Interviewer: What chemical problem does this site pose?

Designer: The target, the putative ribosomal N-acetyltransferase YdaF from Aneurinibacillus soli, presents strand backbone that needs hydrogen-bond partners, beside greasy helix side chains and scattered charges. A binder has to suit all three. Every structure and binding change here is computed, not measured.

Interviewer: The target sequence is MLKETSELVGSCGYNNWIKEEGHRGEIGYDLGKEYWGQGIAAEVLEAMLDYGFTEMKLNRVEALVEPENIASIKMLKRIGFQKEGLLRDYQFVKGKFIDLEMHSLLKRDRMIQDTK

The starting 85-residue minibinder is PRRVAIDREIDGDRYRLVFEVDDDDRLRMVFLYVNGELRMPWLFVGVRYSEVDEEDMFLYYVRRYRRFSGLDDLLEDFDDYRYRF

Here is the predicted structure of the unmutated complex.
Amino acid sequence: MLKETSELVGSCGYNNWIKEEGHRGEIGYDLGKEYWGQGIAAEVLEAMLDYGFTEMKLNRVEALVEPENIASIKMLKRIGFQKEGLLRDYQFVKGKFIDLEMHSLLKRDRMIQDTK
Amino acid sequence: PRRVAIDREIDGDRYRLVFEVDDDDRLRMVFLYVNGELRMPWLFVGVRYSEVDEEDMFLYYVRRYRRFSGLDDLLEDFDDYRYRF
């Protein structure tokens, strides 16, 4: 990973990319606690969404969020993601299965926001 | 801006990690290519390239790709929660 640094501020990218017949990606981010819920997280996420819809030619971007992560859910909602449902026991983490909420953003929803 | 790359063959697949560094010596993007095809783009903020351990980062993204692709579960004790919302 990074060399020991006390100041990792953020990264955002795609964990999974379904190219043919799907044109979708699962976006993820890692942001230091000092940047939680602030404009920096949204700014980084917006940049990678633009990259996904233009350079990767995605039609759909997915975000998987722990239901307890209210800050991320609020940010996703503000950006325009829609909640689709709860995926039970979706990820194995530190010896146990956890639930994740599926949130999505479509290219057409993004284009409507940019018109005008 | 400049690019730095690490190329390695692992279990018959060719992995290339490209570090995109801006004129202020900050890491901006990382791109993982698998057999010549881009699979994982990642944007960075606030990371100076002098702080990057290239080998660790290469291994990290290769492991992440293989896990999310269902190719390898040797990283099952590796905690991935840091890279999801």

How do they meet?

Designer: Binder strand 4 pairs its backbone at P41, L43 and V45 with target Y14, C12 and G10. Each round modifies the template, meaning the best design so far.

Interviewer: Suppose I order P1M+F44Y. Does it bind better or worse?

Designer: Neither; it is predicted to bind about the same. Binder position 1 has no lasting contact either way, and both rings at 44 rest against target S11.

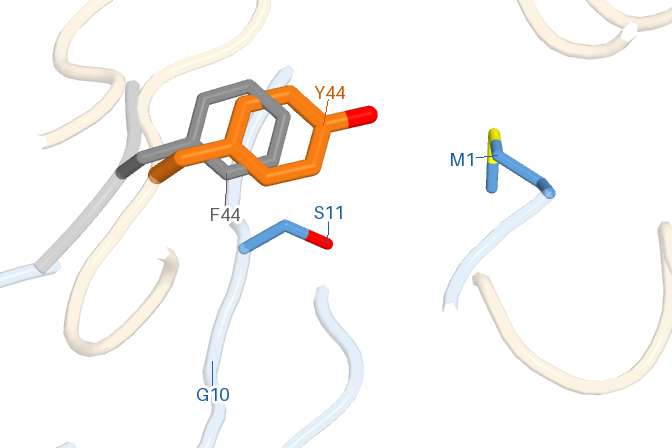
F44Y near target M1, G10 and S11, with the old side chain gray, the new orange and target residues blue. The close-ups each come from a single predicted structure, whose polar contacts are dashed; a bond that most other predictions lack is treated as absent in the text.

Interviewer: A colleague thinks R39Q+P41H+E51D+D53A binds more poorly. Is that so?

Designer: Yes, far more poorly in the prediction, with no reliable pose. Binder P41 had nestled against target Y14, M48, Y51 and M56. A polar histidine may suit that greasy patch badly, but four replacements share the blame.

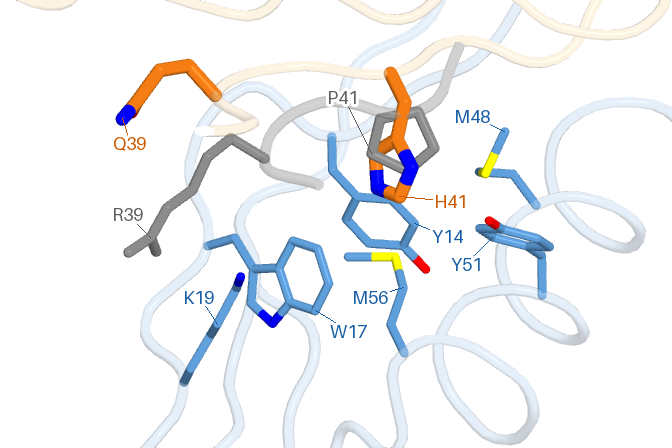
P41H and R39Q with target Y14, K19, M48 and Y51.

Interviewer: Should F44Y alone leave binding intact, or change it?

Designer: Expect it intact. The ring still lies against target S11, and its hydroxyl gains no evident partner. The starting design remains the template.

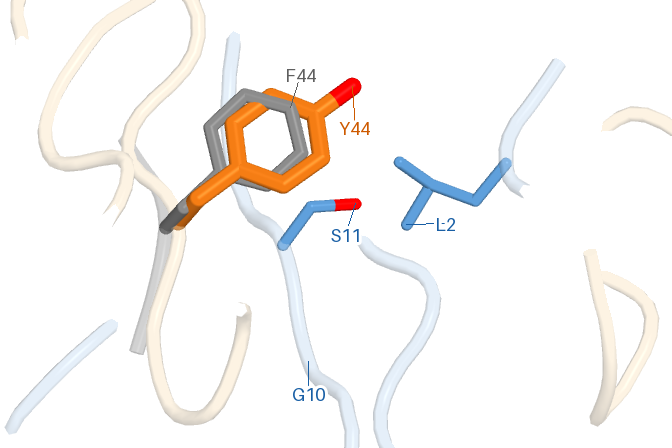
F44Y beside target L2, G10 and S11.

Interviewer: How does L38F affect the favourability of binding?

Designer: Predicted favourability falls sharply. Either residue at this strand 4 position touches target W17 and hydrogen-bonds through its backbone to target K19. The contacts don't explain the loss.

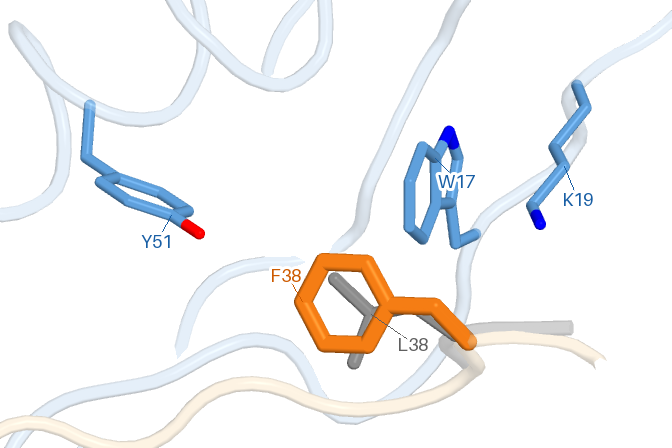
L38F among target W17, K19 and Y51.

Interviewer: Would L38M+M40D+D79E+R84K bind better or worse?

Designer: Far worse, as modelled. The pose shifts, binder residue 38 loses its packing against target W17, and binder P41 leaves target M48. M40D also brings a charge to the interface without a salt bridge, which may contribute.

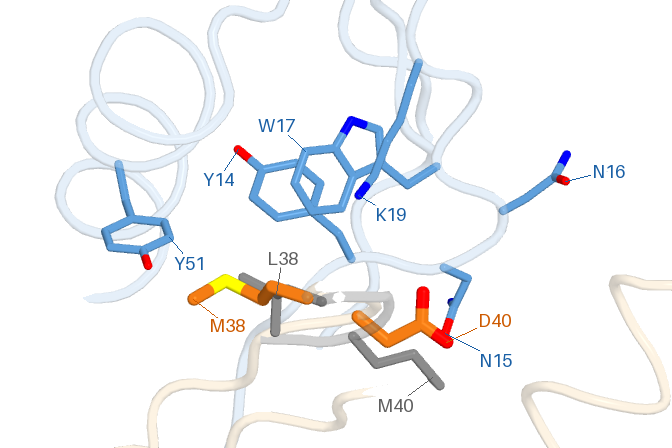
L38M and M40D near target Y14, N15, W17 and K19.

Interviewer: My colleague suspects R67Y+F85A weakens binding. Does it?

Designer: No, predicted binding strengthens, and this becomes the template. The binder's terminal F85 lay against target Y29, V65 and S72; alanine instead makes a backbone hydrogen bond to that serine. In binder helix 1, Y67 grazes target Q91, where arginine had no steady partner. Either replacement could be responsible.

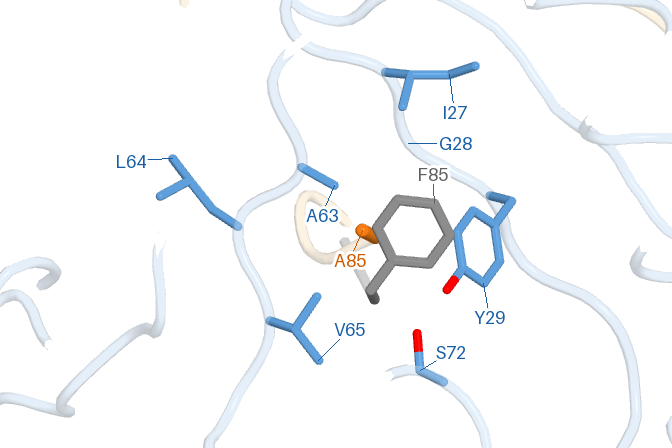
F85A with target Y29, V65 and S72.

Interviewer: Should I expect D80P to change binding?

Designer: Yes, for the worse, by prediction. This binder loop position holds no steady contact either way. Elsewhere, binder V47 and F68 let go of target L2 and N15 while other contacts form, so proline may redirect the tail.

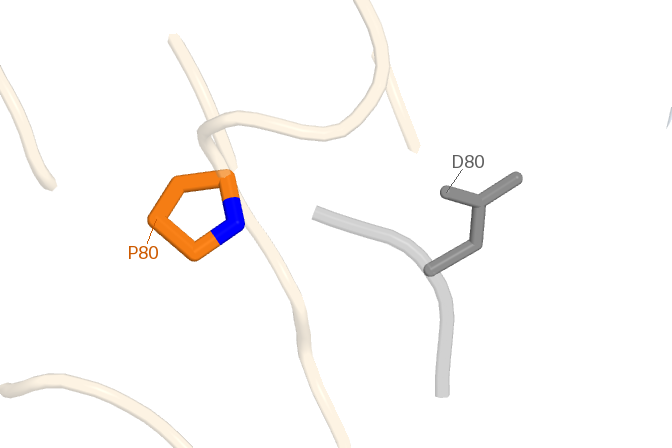
D80P, with the old binder laid onto the new pose and no target residue close enough to draw.

Interviewer: What does R28L+E51D do to favourability?

Designer: Computed favourability hardly moves, so the template stays. Binder position 28, in strand 3, makes no lasting contact, and shortening loop residue 51 removes only a brush with target K3 and T5.

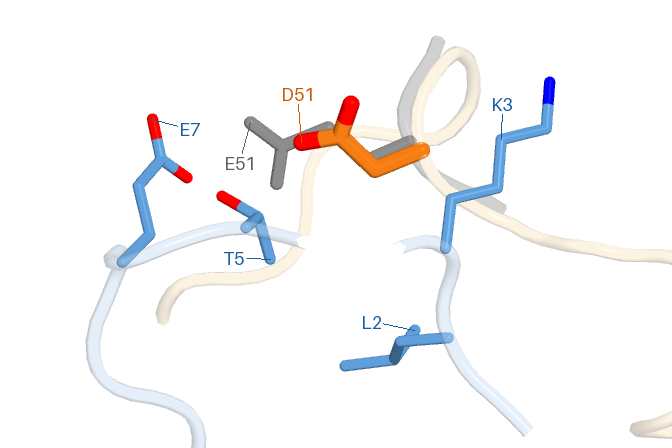
E51D near target K3 and T5.

Interviewer: If I order W42T+F44Q+V45T+F68Q, do I get better or worse binding?

Designer: Predicted binding drops steeply. Binder W42 spanned target S11 through Y14, plus G28, and hydrogen-bonded to the target Y14 backbone; threonine reaches only target G13. Binder positions 44 and 45 also lose packing. Polar replacements probably cover too little surface, though none is isolated.

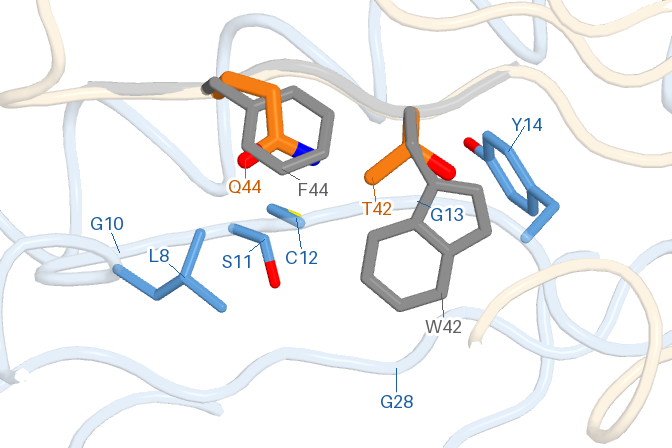
W42T and F44Q over target S11, G13, Y14 and G28.

Interviewer: Is L43M+F44Y+D80P+Y81R a poorer binder, as my colleague supposes?

Designer: No, it is predicted to bind more strongly, and all four enter the template. Binder M43 keeps its backbone pairing and its contact with target M48, trading target V44 for A47. In the tail, previously unengaged positions join in: P80 meets target Q91, while R81 forms a salt bridge with target E26, hydrogen-bonds to target Q91 and lies along target L64 and L100. Arginine's long stem and charged tip plausibly suit that mixed surface. D80P hurt alone, so its effect may depend on its neighbours.

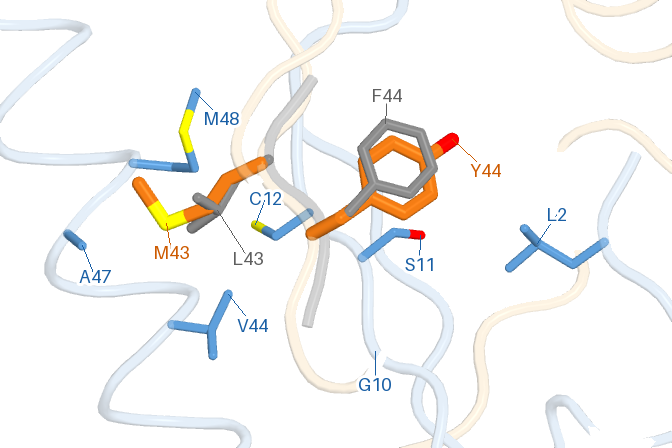
L43M and F44Y with target S11, V44, A47 and M48.

Interviewer: Does R39E+Y83F+R84K+A85P preserve binding or alter it?

Designer: Modelled binding is preserved, and the template stands. Binder E39 turns a like-charge encounter with target K19 into a salt bridge. Meanwhile the tail gives up hydrogen bonds to target N15 and E26 and a salt bridge to target D30. Gains and losses may cancel.

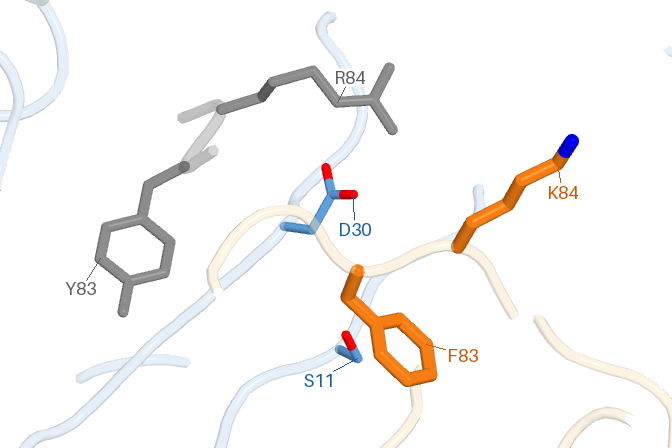
Y83F and R84K near target S11 and D30, with the old binder laid onto the new pose.

Interviewer: How does favourability respond to F31R+F68Q?

Designer: It goes far down in the prediction. Binder R31, in strand 3, gains a hydrogen bond to target Y51, but Q68 only skims target N15, where the helix's phenylalanine had packed. The pose shifts, and binder R81 loses its bonds to target E26 and Q91. One or both rings may help seat the binder.

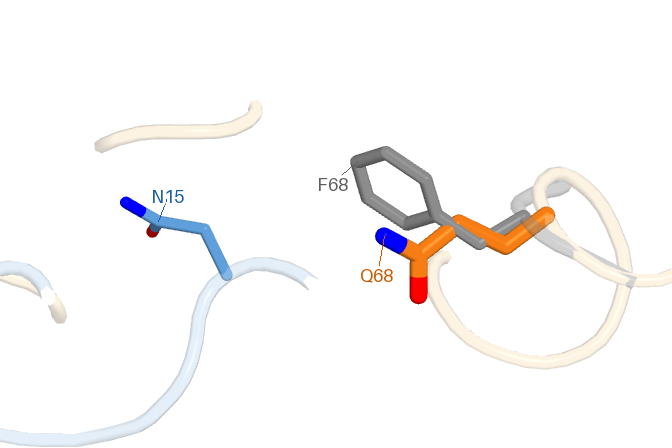
F68Q beside target N15, with the old binder laid onto the new pose.

Interviewer: Is W42F+Y44F+R81Y+Y83F a better or worse variant to order?

Designer: Much worse, by predicted binding. Lacking tryptophan's ring NH, binder F42 loses the hydrogen bond to target Y14, and it no longer reaches target S11 or G28. Binder Y81 cannot make the salt bridge to target E26, and F83 disengages. Their separate costs are unknown.

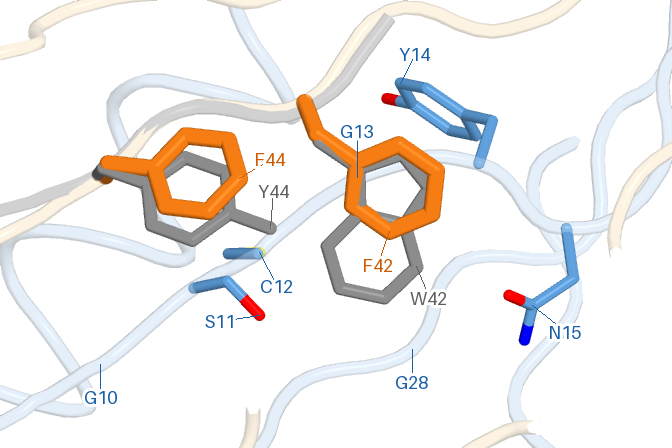
W42F and Y44F over target S11, G13, Y14 and G28.

Interviewer: My colleague expects Y83F alone to bind more poorly. Do you agree?

Designer: No, modelled binding improves, making this the template. Binder Y83 had hydrogen bonds to target N15, E26 and N69, plus packing; F83 has just a backbone bond to target N15. Elsewhere, binder W42, Y67 and R81 gain contacts with target Y29, Q91 and V93 respectively, though R81 loses its salt bridge. Removing the hydroxyl may let the interface resettle, but the contacts give no clear explanation.

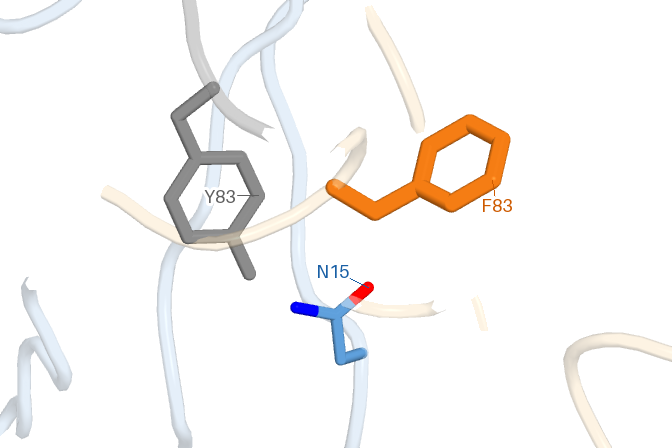
Y83F beside target N15, with the old binder laid onto the new pose.

Interviewer: Will R39D leave binding as it is?

Designer: No, expect a large change for the worse. Aspartate replaces the like-charge pairing with a salt bridge to target K19, yet binder V45, Y67 and R81 lose contacts with target G10, Q91 and I98. Glutamate here brought no net gain in its group either, so matching that charge seems insufficient.

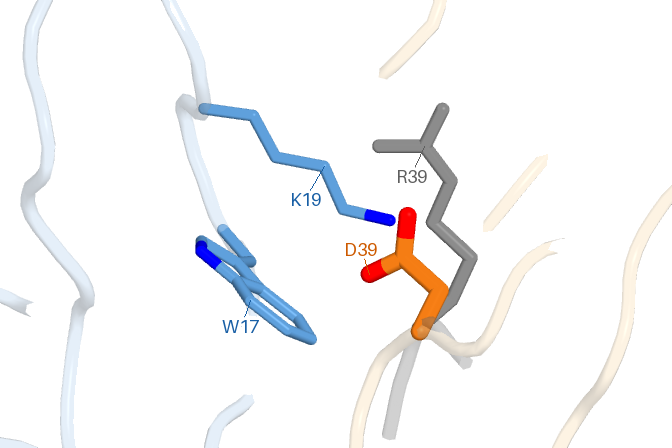
R39D with target W17 and K19.

Interviewer: How is favourability affected by P41L+V45L?

Designer: The computed drop is large. Both leucines keep the backbone pairing and most packing, but binder M43 leaves target A47 and binder R82 stops packing against target D30. Extra bulk may disturb how the strand sits.

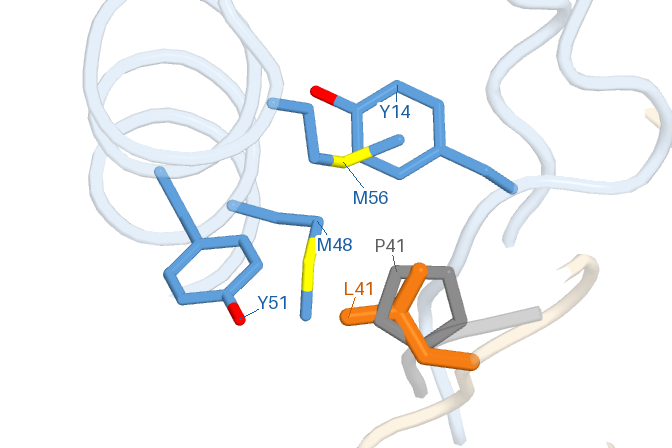
P41L among target Y14, M48, Y51 and M56.

Interviewer: Would ordering Y44F get me better or worse binding?

Designer: Worse, the prediction says. Binder F44 keeps target S11 and adds target L2, but binder W42 and Y67 lose target Y29 and Q91. The opposite swap was neutral earlier, so the hydroxyl's value apparently depends on context.

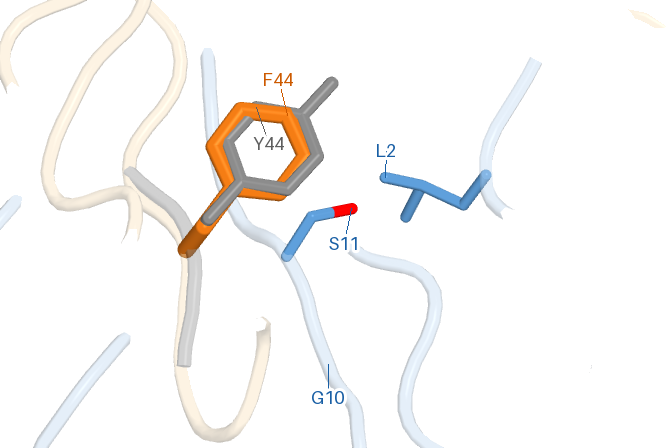
Y44F beside target L2, G10 and S11.

Interviewer: Which design comes out best overall?

Designer: The one carrying L43M+F44Y+R67Y+D80P+Y81R+Y83F+F85A. It is predicted to bind far better than the start, with a confidently modelled interface.

Its sequence is PRRVAIDREIDGDRYRLVFEVDDDDRLRMVFLYVNGELRMPWMYVGVRYSEVDEEDMFLYYVRRYRYFSGLDDLLEDFDPRRFRA

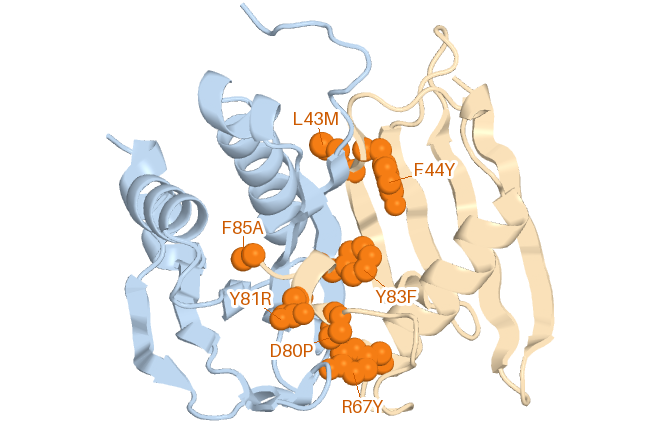
The final complex, target pale blue and binder pale orange, with side chains that differ from the start as orange spheres.

Interviewer: So what does this target want from a binder?

Designer: The predictions favor a binder strand paired through positions 41, 43 and 45 with target Y14, C12 and G10. Along it they favor leucine at 38 against target W17, compact proline at 41 and valine at 45, a broad, hydrogen-bonding tryptophan at 42, a flexible hydrophobe at 43 against target M48, and, in the final setting, tyrosine at 44.

Beyond the strand, the favored binder sets aromatic Y67 and F68 against target Q91 and N15. Its tail carries P80, R81, F83 and a small A85, with R82 and R84 meeting target D30 and E26. Several of these preferences rest on grouped replacements.

The predictions disfavor phenylalanine at binder position 38, aspartate at 39, and combinations that shrink 42, enlarge 41 and 45, or exchange interface rings for polar side chains.